The target is the anti-sigma factor antagonist from a Rhodocyclaceae bacterium.

Target sequence: MNVSTSTRDTVATIRLQGRFDFSVHREFREAVKSAVSASAVREIEIDLSAVSYMDSSALGMLLLSRENAATERKTVVLVRPAENVRQVLEVANFHKLFTIR

Starting minibinder: SSSFFDGFSPEEQKKAEKIFKKAVKEIKKKKNLSEEEIYKILEKAGKEAAKEISGEKFEEAFMFYVFKNFDYLV

Structure prediction before any mutation:
Amino acid sequence: MNVSTSTRDTVATIRLQGRFDFSVHREFREAVKSAVSASAVREIEIDLSAVSYMDSSALGMLLLSRENAATERKTVVLVRPAENVRQVLEVANFHKLFTIR
Amino acid sequence: SSSFFDGFSPEEQKKAEKIFKKAVKEIKKKKNLSEEEIYKILEKAGKEAAKEISGEKFEEAFMFYVFKNFDYLV
Repeated sequence: MNVSTSTRDTVATIRLQGRFDFSVHREFREAVKSAVSASAVREIEIDLSAVSYMDSSALGMLLLSRENAATERKTVVLVRPAENVRQVLEVANFHKLFTIR
Repeated sequence: SSSFFDGFSPEEQKKAEKIFKKAVKEIKKKKNLSEEEIYKILEKAGKEAAKEISGEKFEEAFMFYVFKNFDYLV
């Protein structure tokens, strides 16, 4: 539902709130684009702590964010997923592709 | 060495691309589709294909491909 960003030092944090599905794809893409373009940023944290629901569209968006960040030699980290979201990520084997903390 | 298409052979990846391209042709035959309507057609195509294509990550990989190419559809 909501996408917000903040930057501290070399870390940009993209915070998602509510349902992470197709409805946020424009806002999420713009947030990632901004973080990837920011010269001081080396790591992009996707904060999932306020995400209540996540589907295959969200997984696809996360995969694309990782690819886009990699073009600028930046990493994407998934942070603070609640138990239900963590289970979705683990079933999709995202722990093999992302640092999840 | 595998990509996030893990579990998919080159042949299976080609099948996913063929499914995407078929759905795009149908989208382009229709008029006045919103972005949400375009997405729903693609989502349906991916879900139907997932029933026929082995591979535990097909739907996620298909959605990655959808979002990577989405702006070219609108």

Every structure and outcome here is computed, and none is measured.

## Step 1: Positions 39, 64, 67, 68

What happens when the binder takes Y to I at position 39, F to H at 64, F to E at 67 and K to R at 68?

Prediction: It ranks far lower than the starting design, our first baseline, and cannot be placed reliably. Binder F67 originally rests against target F22, H25, S57 and M61. Burying a charge there is plausibly costly, though any of the substitutions could contribute.

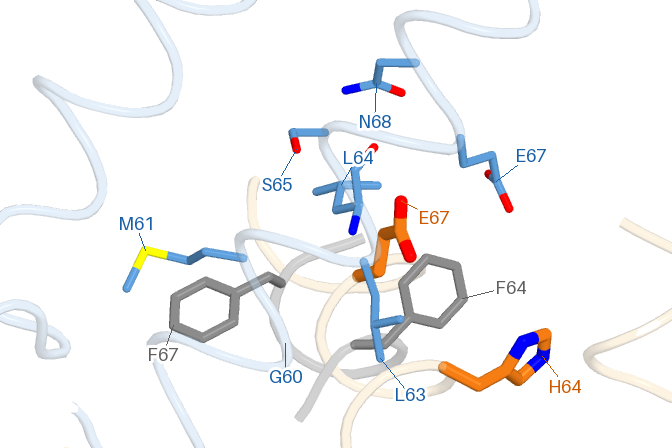
F to E at 67 and F to H at 64, overlaid on the earlier pose near target M61 and L64 (old side chains gray, new orange, target blue). Only one of the repeated predictions is pictured each time, with dashes for its possible hydrogen bonds; some don't hold up in repeat predictions, and the text doesn't count them.

## Step 2: Position 39

How does Y to H at position 39 fare?

Prediction: The modelled interface deteriorates sharply. Binder Y39 lies against target F22 and S57, and with the smaller, more polar histidine no dependable binding arrangement emerges.

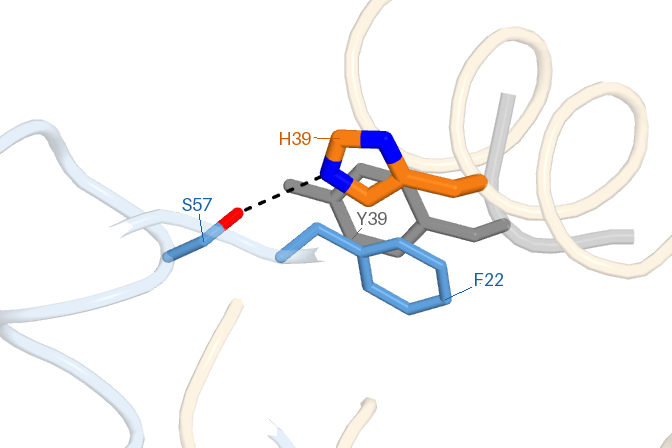
Y to H at 39, beside target F22 and S57.

## Step 3: Positions 64, 70

What about F to Y at position 64 with F to P at 70?

Prediction: The pair is far inferior by the score, and its placement is uncertain. Proline removes a ring that meets target F22 and H25 and may distort the binder's third helix; tyrosine's share is unknown.

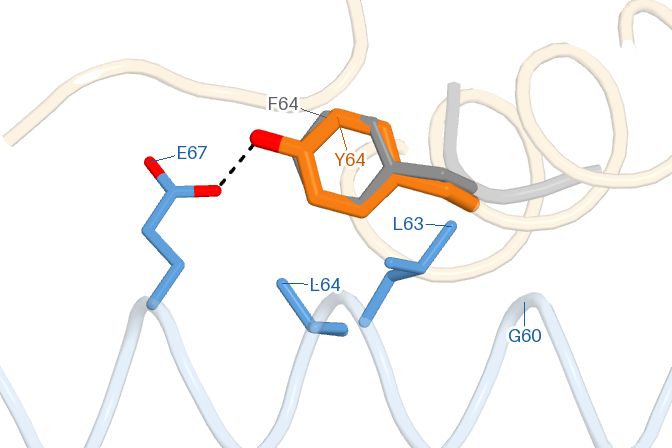
F to Y at 64, near target L63, L64 and E67.

## Step 4: Position 43

Does E to D at position 43 matter?

Prediction: The ranking is essentially unchanged, so the baseline stays. The shorter acid no longer sits by the like-charged target D55, and binder F8 reaches target L63, without evident net benefit.

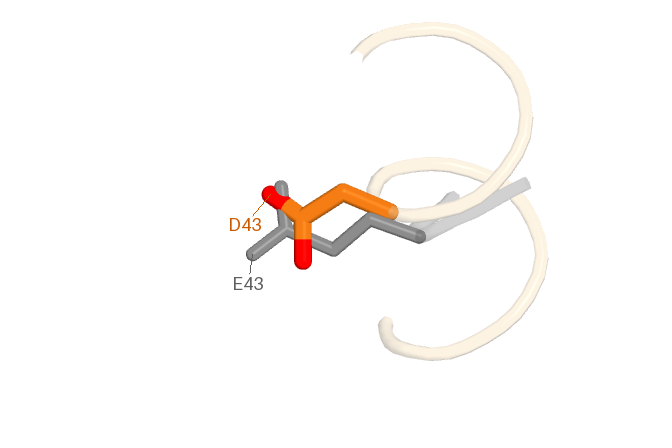
E to D at 43, with no target residue close enough to draw.

## Step 5: Positions 39, 60, 68, 71

What follows from Y to F at position 39, E to M at 60, K to E at 68 and D to E at 71?

Prediction: The set is predicted to diminish binding. Binder M60 adds contact with target A92 and F94, but positions 68 and 71 lose their salt bridges to target E67 and R29, which may outweigh that gain.

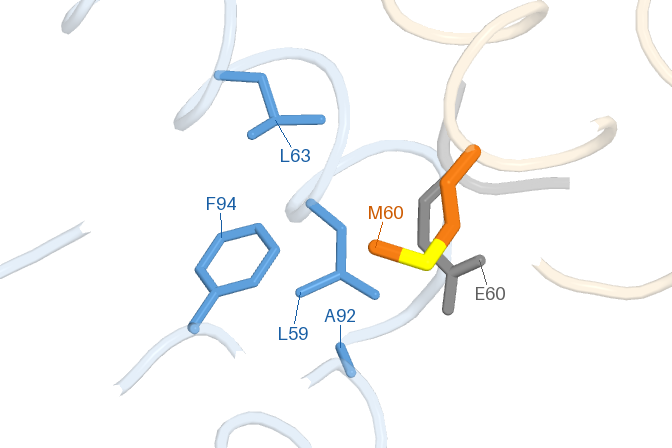
E to M at 60, near target L59, A92 and F94.

## Step 6: Positions 39, 70

What if Y to H at position 39 comes with F to W at 70?

Prediction: This design ranks higher and becomes the baseline. Binder H39 touches target F22 and hydrogen-bonds to target S57, while binder W70 keeps the contacts with target F22 and H25. Only the tryptophan separates this design from step 2, so its broader ring may steady an arrangement that accommodates histidine.

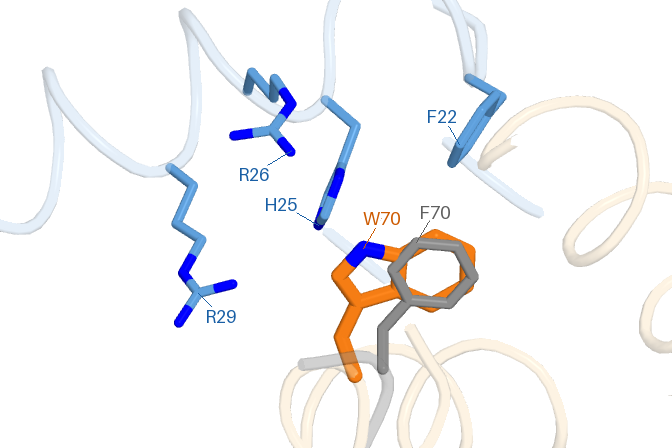
F to W at 70, beside target F22 and H25.

## Step 7: Positions 36, 60

How do E to D at position 36 and E to F at 60 compare?

Prediction: They are inferior by the score. Position 36 still only grazes target F22, while binder F60 adds target S56, A92 and F94 to its neighbors. Those extra contacts do not explain the decline.

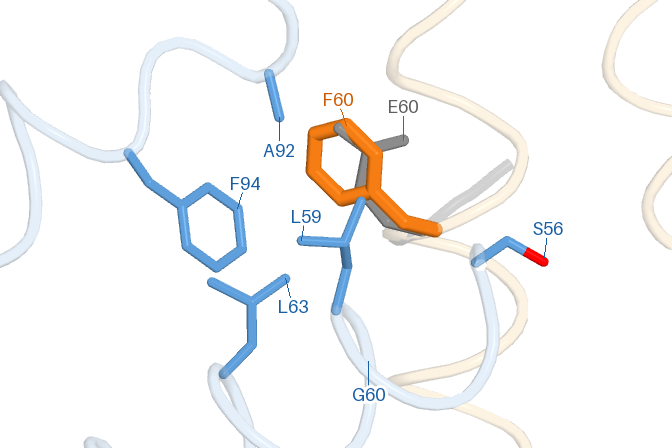
E to F at 60, among target L59, A92 and F94.

## Step 8: Positions 39, 43

What comes of H to A at position 39 with E to H at 43?

Prediction: The design ranks much lower. Binder A39 still touches target F22, and the hydrogen bond to target S57 passes to binder H43. That bond may be no replacement for a ring at 39, although neither substitution is tested alone.

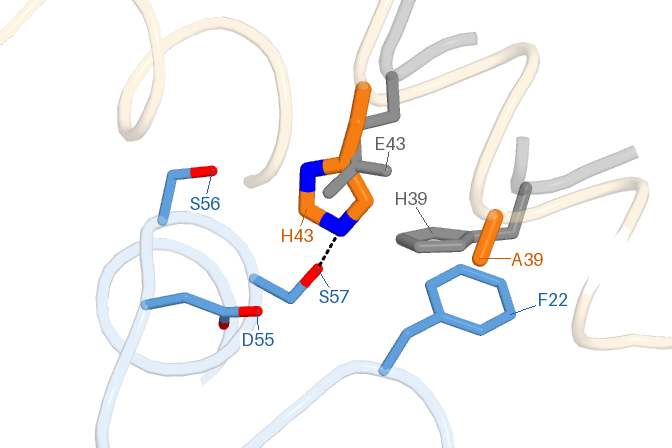
H to A at 39 and E to H at 43, near target F22, D55 and S57.

## Step 9: Positions 36, 59, 60, 70

Where do E to L at position 36, E to N at 59, E to I at 60 and W to Y at 70 lead?

Prediction: The modelled interface deteriorates severely, leaving no trustworthy structure. Both binder E59, which hydrogen-bonds to target S56, and binder W70 are replaced, but the cause cannot be singled out.

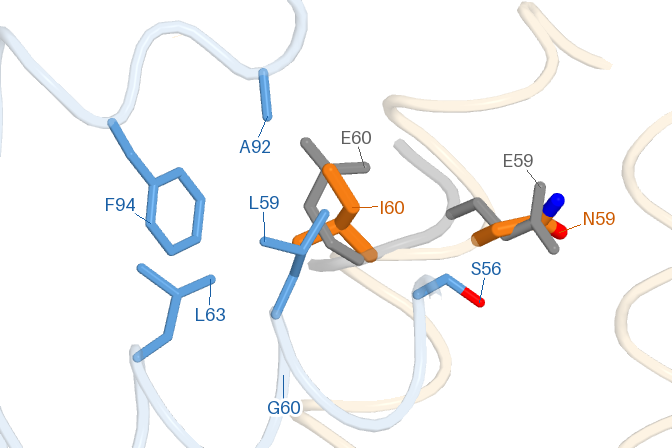
E to N at 59 and E to I at 60, near target S56 and L59.

## Step 10: Position 21

What does E in place of K do, in the substitution K to E at position 21?

Prediction: It is predicted to boost binding and joins the baseline. Neither side chain touches the target consistently, and binder E59 loses its hold on target S56, so the contacts leave this gain unexplained.

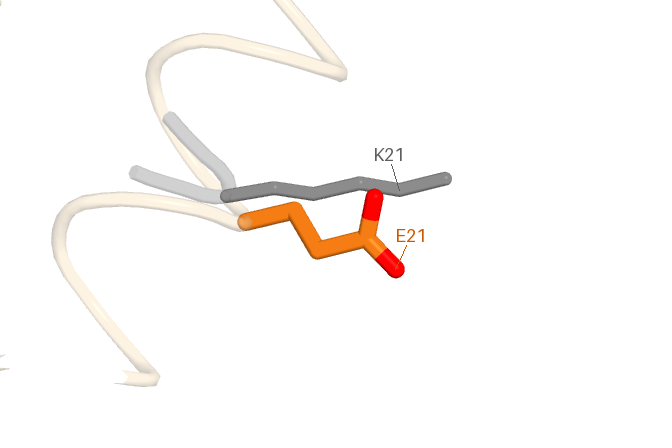
K to E at 21, with no target residue within drawing range.

## Step 11: Position 60

How does the binder respond to E to A at position 60?

Prediction: It ranks lower. Alanine keeps target L59 but no longer reaches target L63. New contacts from binder E56 and E59 to target V91 and S56 apparently fail to compensate for glutamate's length or charge.

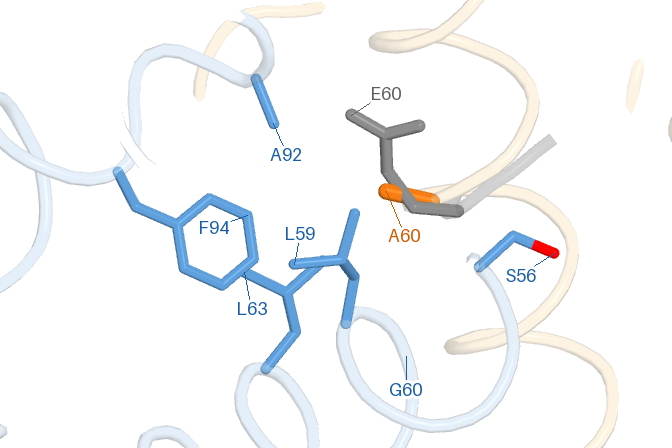
E to A at 60, near target L59 and L63.

## Step 12: Position 35

What is the effect of E to I at position 35?

Prediction: The variant is far inferior by the score and has no reliable placement. Binder E35 only brushes target F22 and R26 in the baseline, but forms a salt bridge with that arginine in the starting design, so its charge may matter.

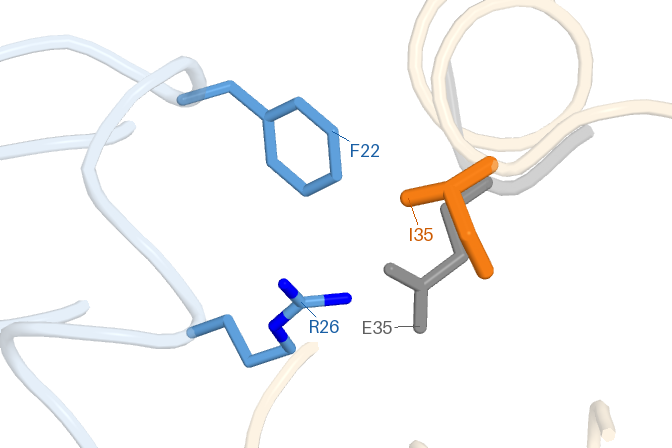
E to I at 35, overlaid on the earlier pose beside target F22 and R26.

## Step 13: Position 64

And F to I at position 64?

Prediction: This is predicted to diminish binding greatly. Isoleucine keeps target G60 and L63 but loses target L64 and E67, and binder M63 parts from target S57. Its branched shape, less suited to a helix, may fit poorly here.

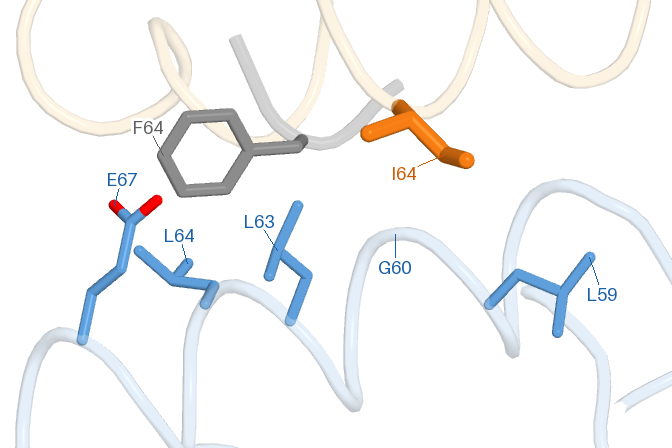
F to I at 64, facing target G60, L63 and L64.

## Step 14: Positions 42, 53, 57, 64

What results from L to M at position 42, I to A at 53, K to A at 57 and F to G at 64?

Prediction: The modelled interface improves, and all four enter the baseline. Positions 42 and 53 make no lasting target contact, and 57 shifts from target N93 to A92. Binder G64 scarcely reaches target G60, but binder F4 now settles on target L63 and L64, and binder S3 hydrogen-bonds to target E67. Glycine, unlike isoleucine, may leave room for the binder's N-terminal loop, though no substitution can be credited alone.

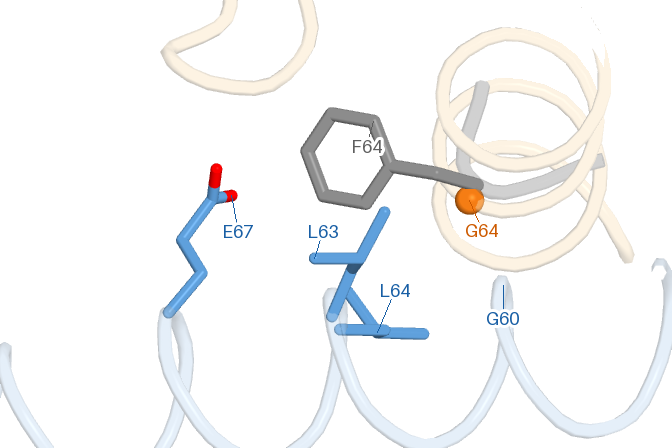
F to G at 64, facing target G60, L63, L64 and E67.

## Step 15: Positions 56, 60

How does E to D at position 56 fare with E to F at 60?

Prediction: The pair ranks lower. Position 56 loses its faint contact with target V91. Binder F60 gains target S56 and A92, and binder W70 hydrogen-bonds to target H25, but binder A57 and M63 lose target A92 and S57, respectively. The new ring may displace its neighbors.

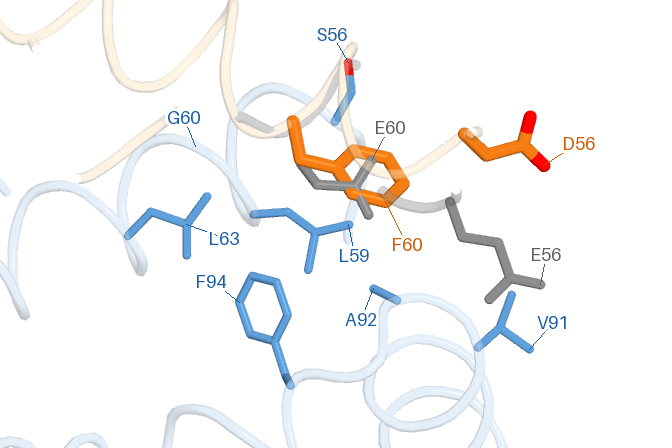
E to D at 56 and E to F at 60, near target L59, V91 and A92.

## Step 16: Position 67

What does F to Y at position 67 bring?

Prediction: It is inferior by the score. The ring keeps its partners and adds a hydrogen bond to target S57, but binder M63 loses target S56 and S57. Accommodating the hydroxyl may cost more than the bond returns.

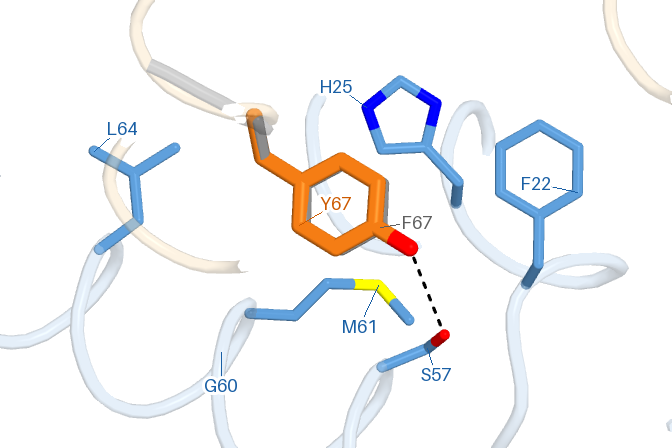
F to Y at 67, among target F22, H25, S57 and M61.

## What the predictions favor

The best design comes from step 14, retains the substitutions of steps 6 and 10, and ranks far higher than the start, with a confidently predicted interface.

Final sequence: SSSFFDGFSPEEQKKAEKIFEKAVKEIKKKKNLSEEEIHKIMEKAGKEAAKEASGEAFEEAFMGYVFKNWDYLV

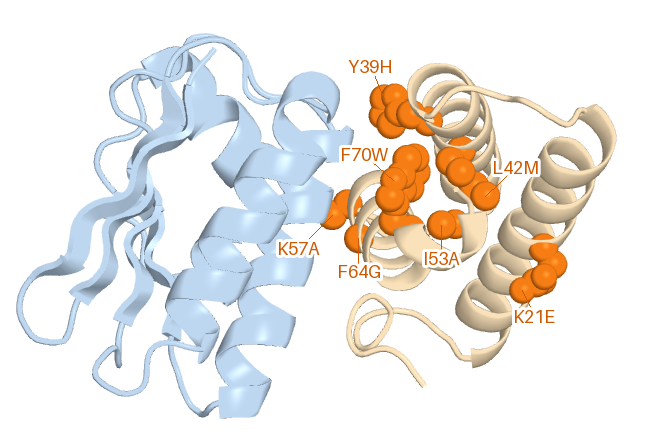
The final complex, target pale blue and binder pale orange, with side chains that differ from the start as orange spheres.

The predictions favor aromatic rings around target F22 and H25: binder F67 and W70, with H39 alongside when W70 is present. Binder E59 and M63 meet target S56, and glutamate is preferred at 60, against target L59. Binder F4 covers target L63 and L64, in a design with glycine at 64. Around this core, binder E35, K68 and D71 supply opposite charges to target R26, E67 and R29, respectively.

They disfavor isoleucine at binder positions 35 and 64, alanine at 60 and tyrosine at 67. Designs with a large hydrophobic residue at 60, a charge at 67 or proline at 70 also rank lower, though always with other substitutions present. An added contact is best judged by what happens across the whole modelled interface.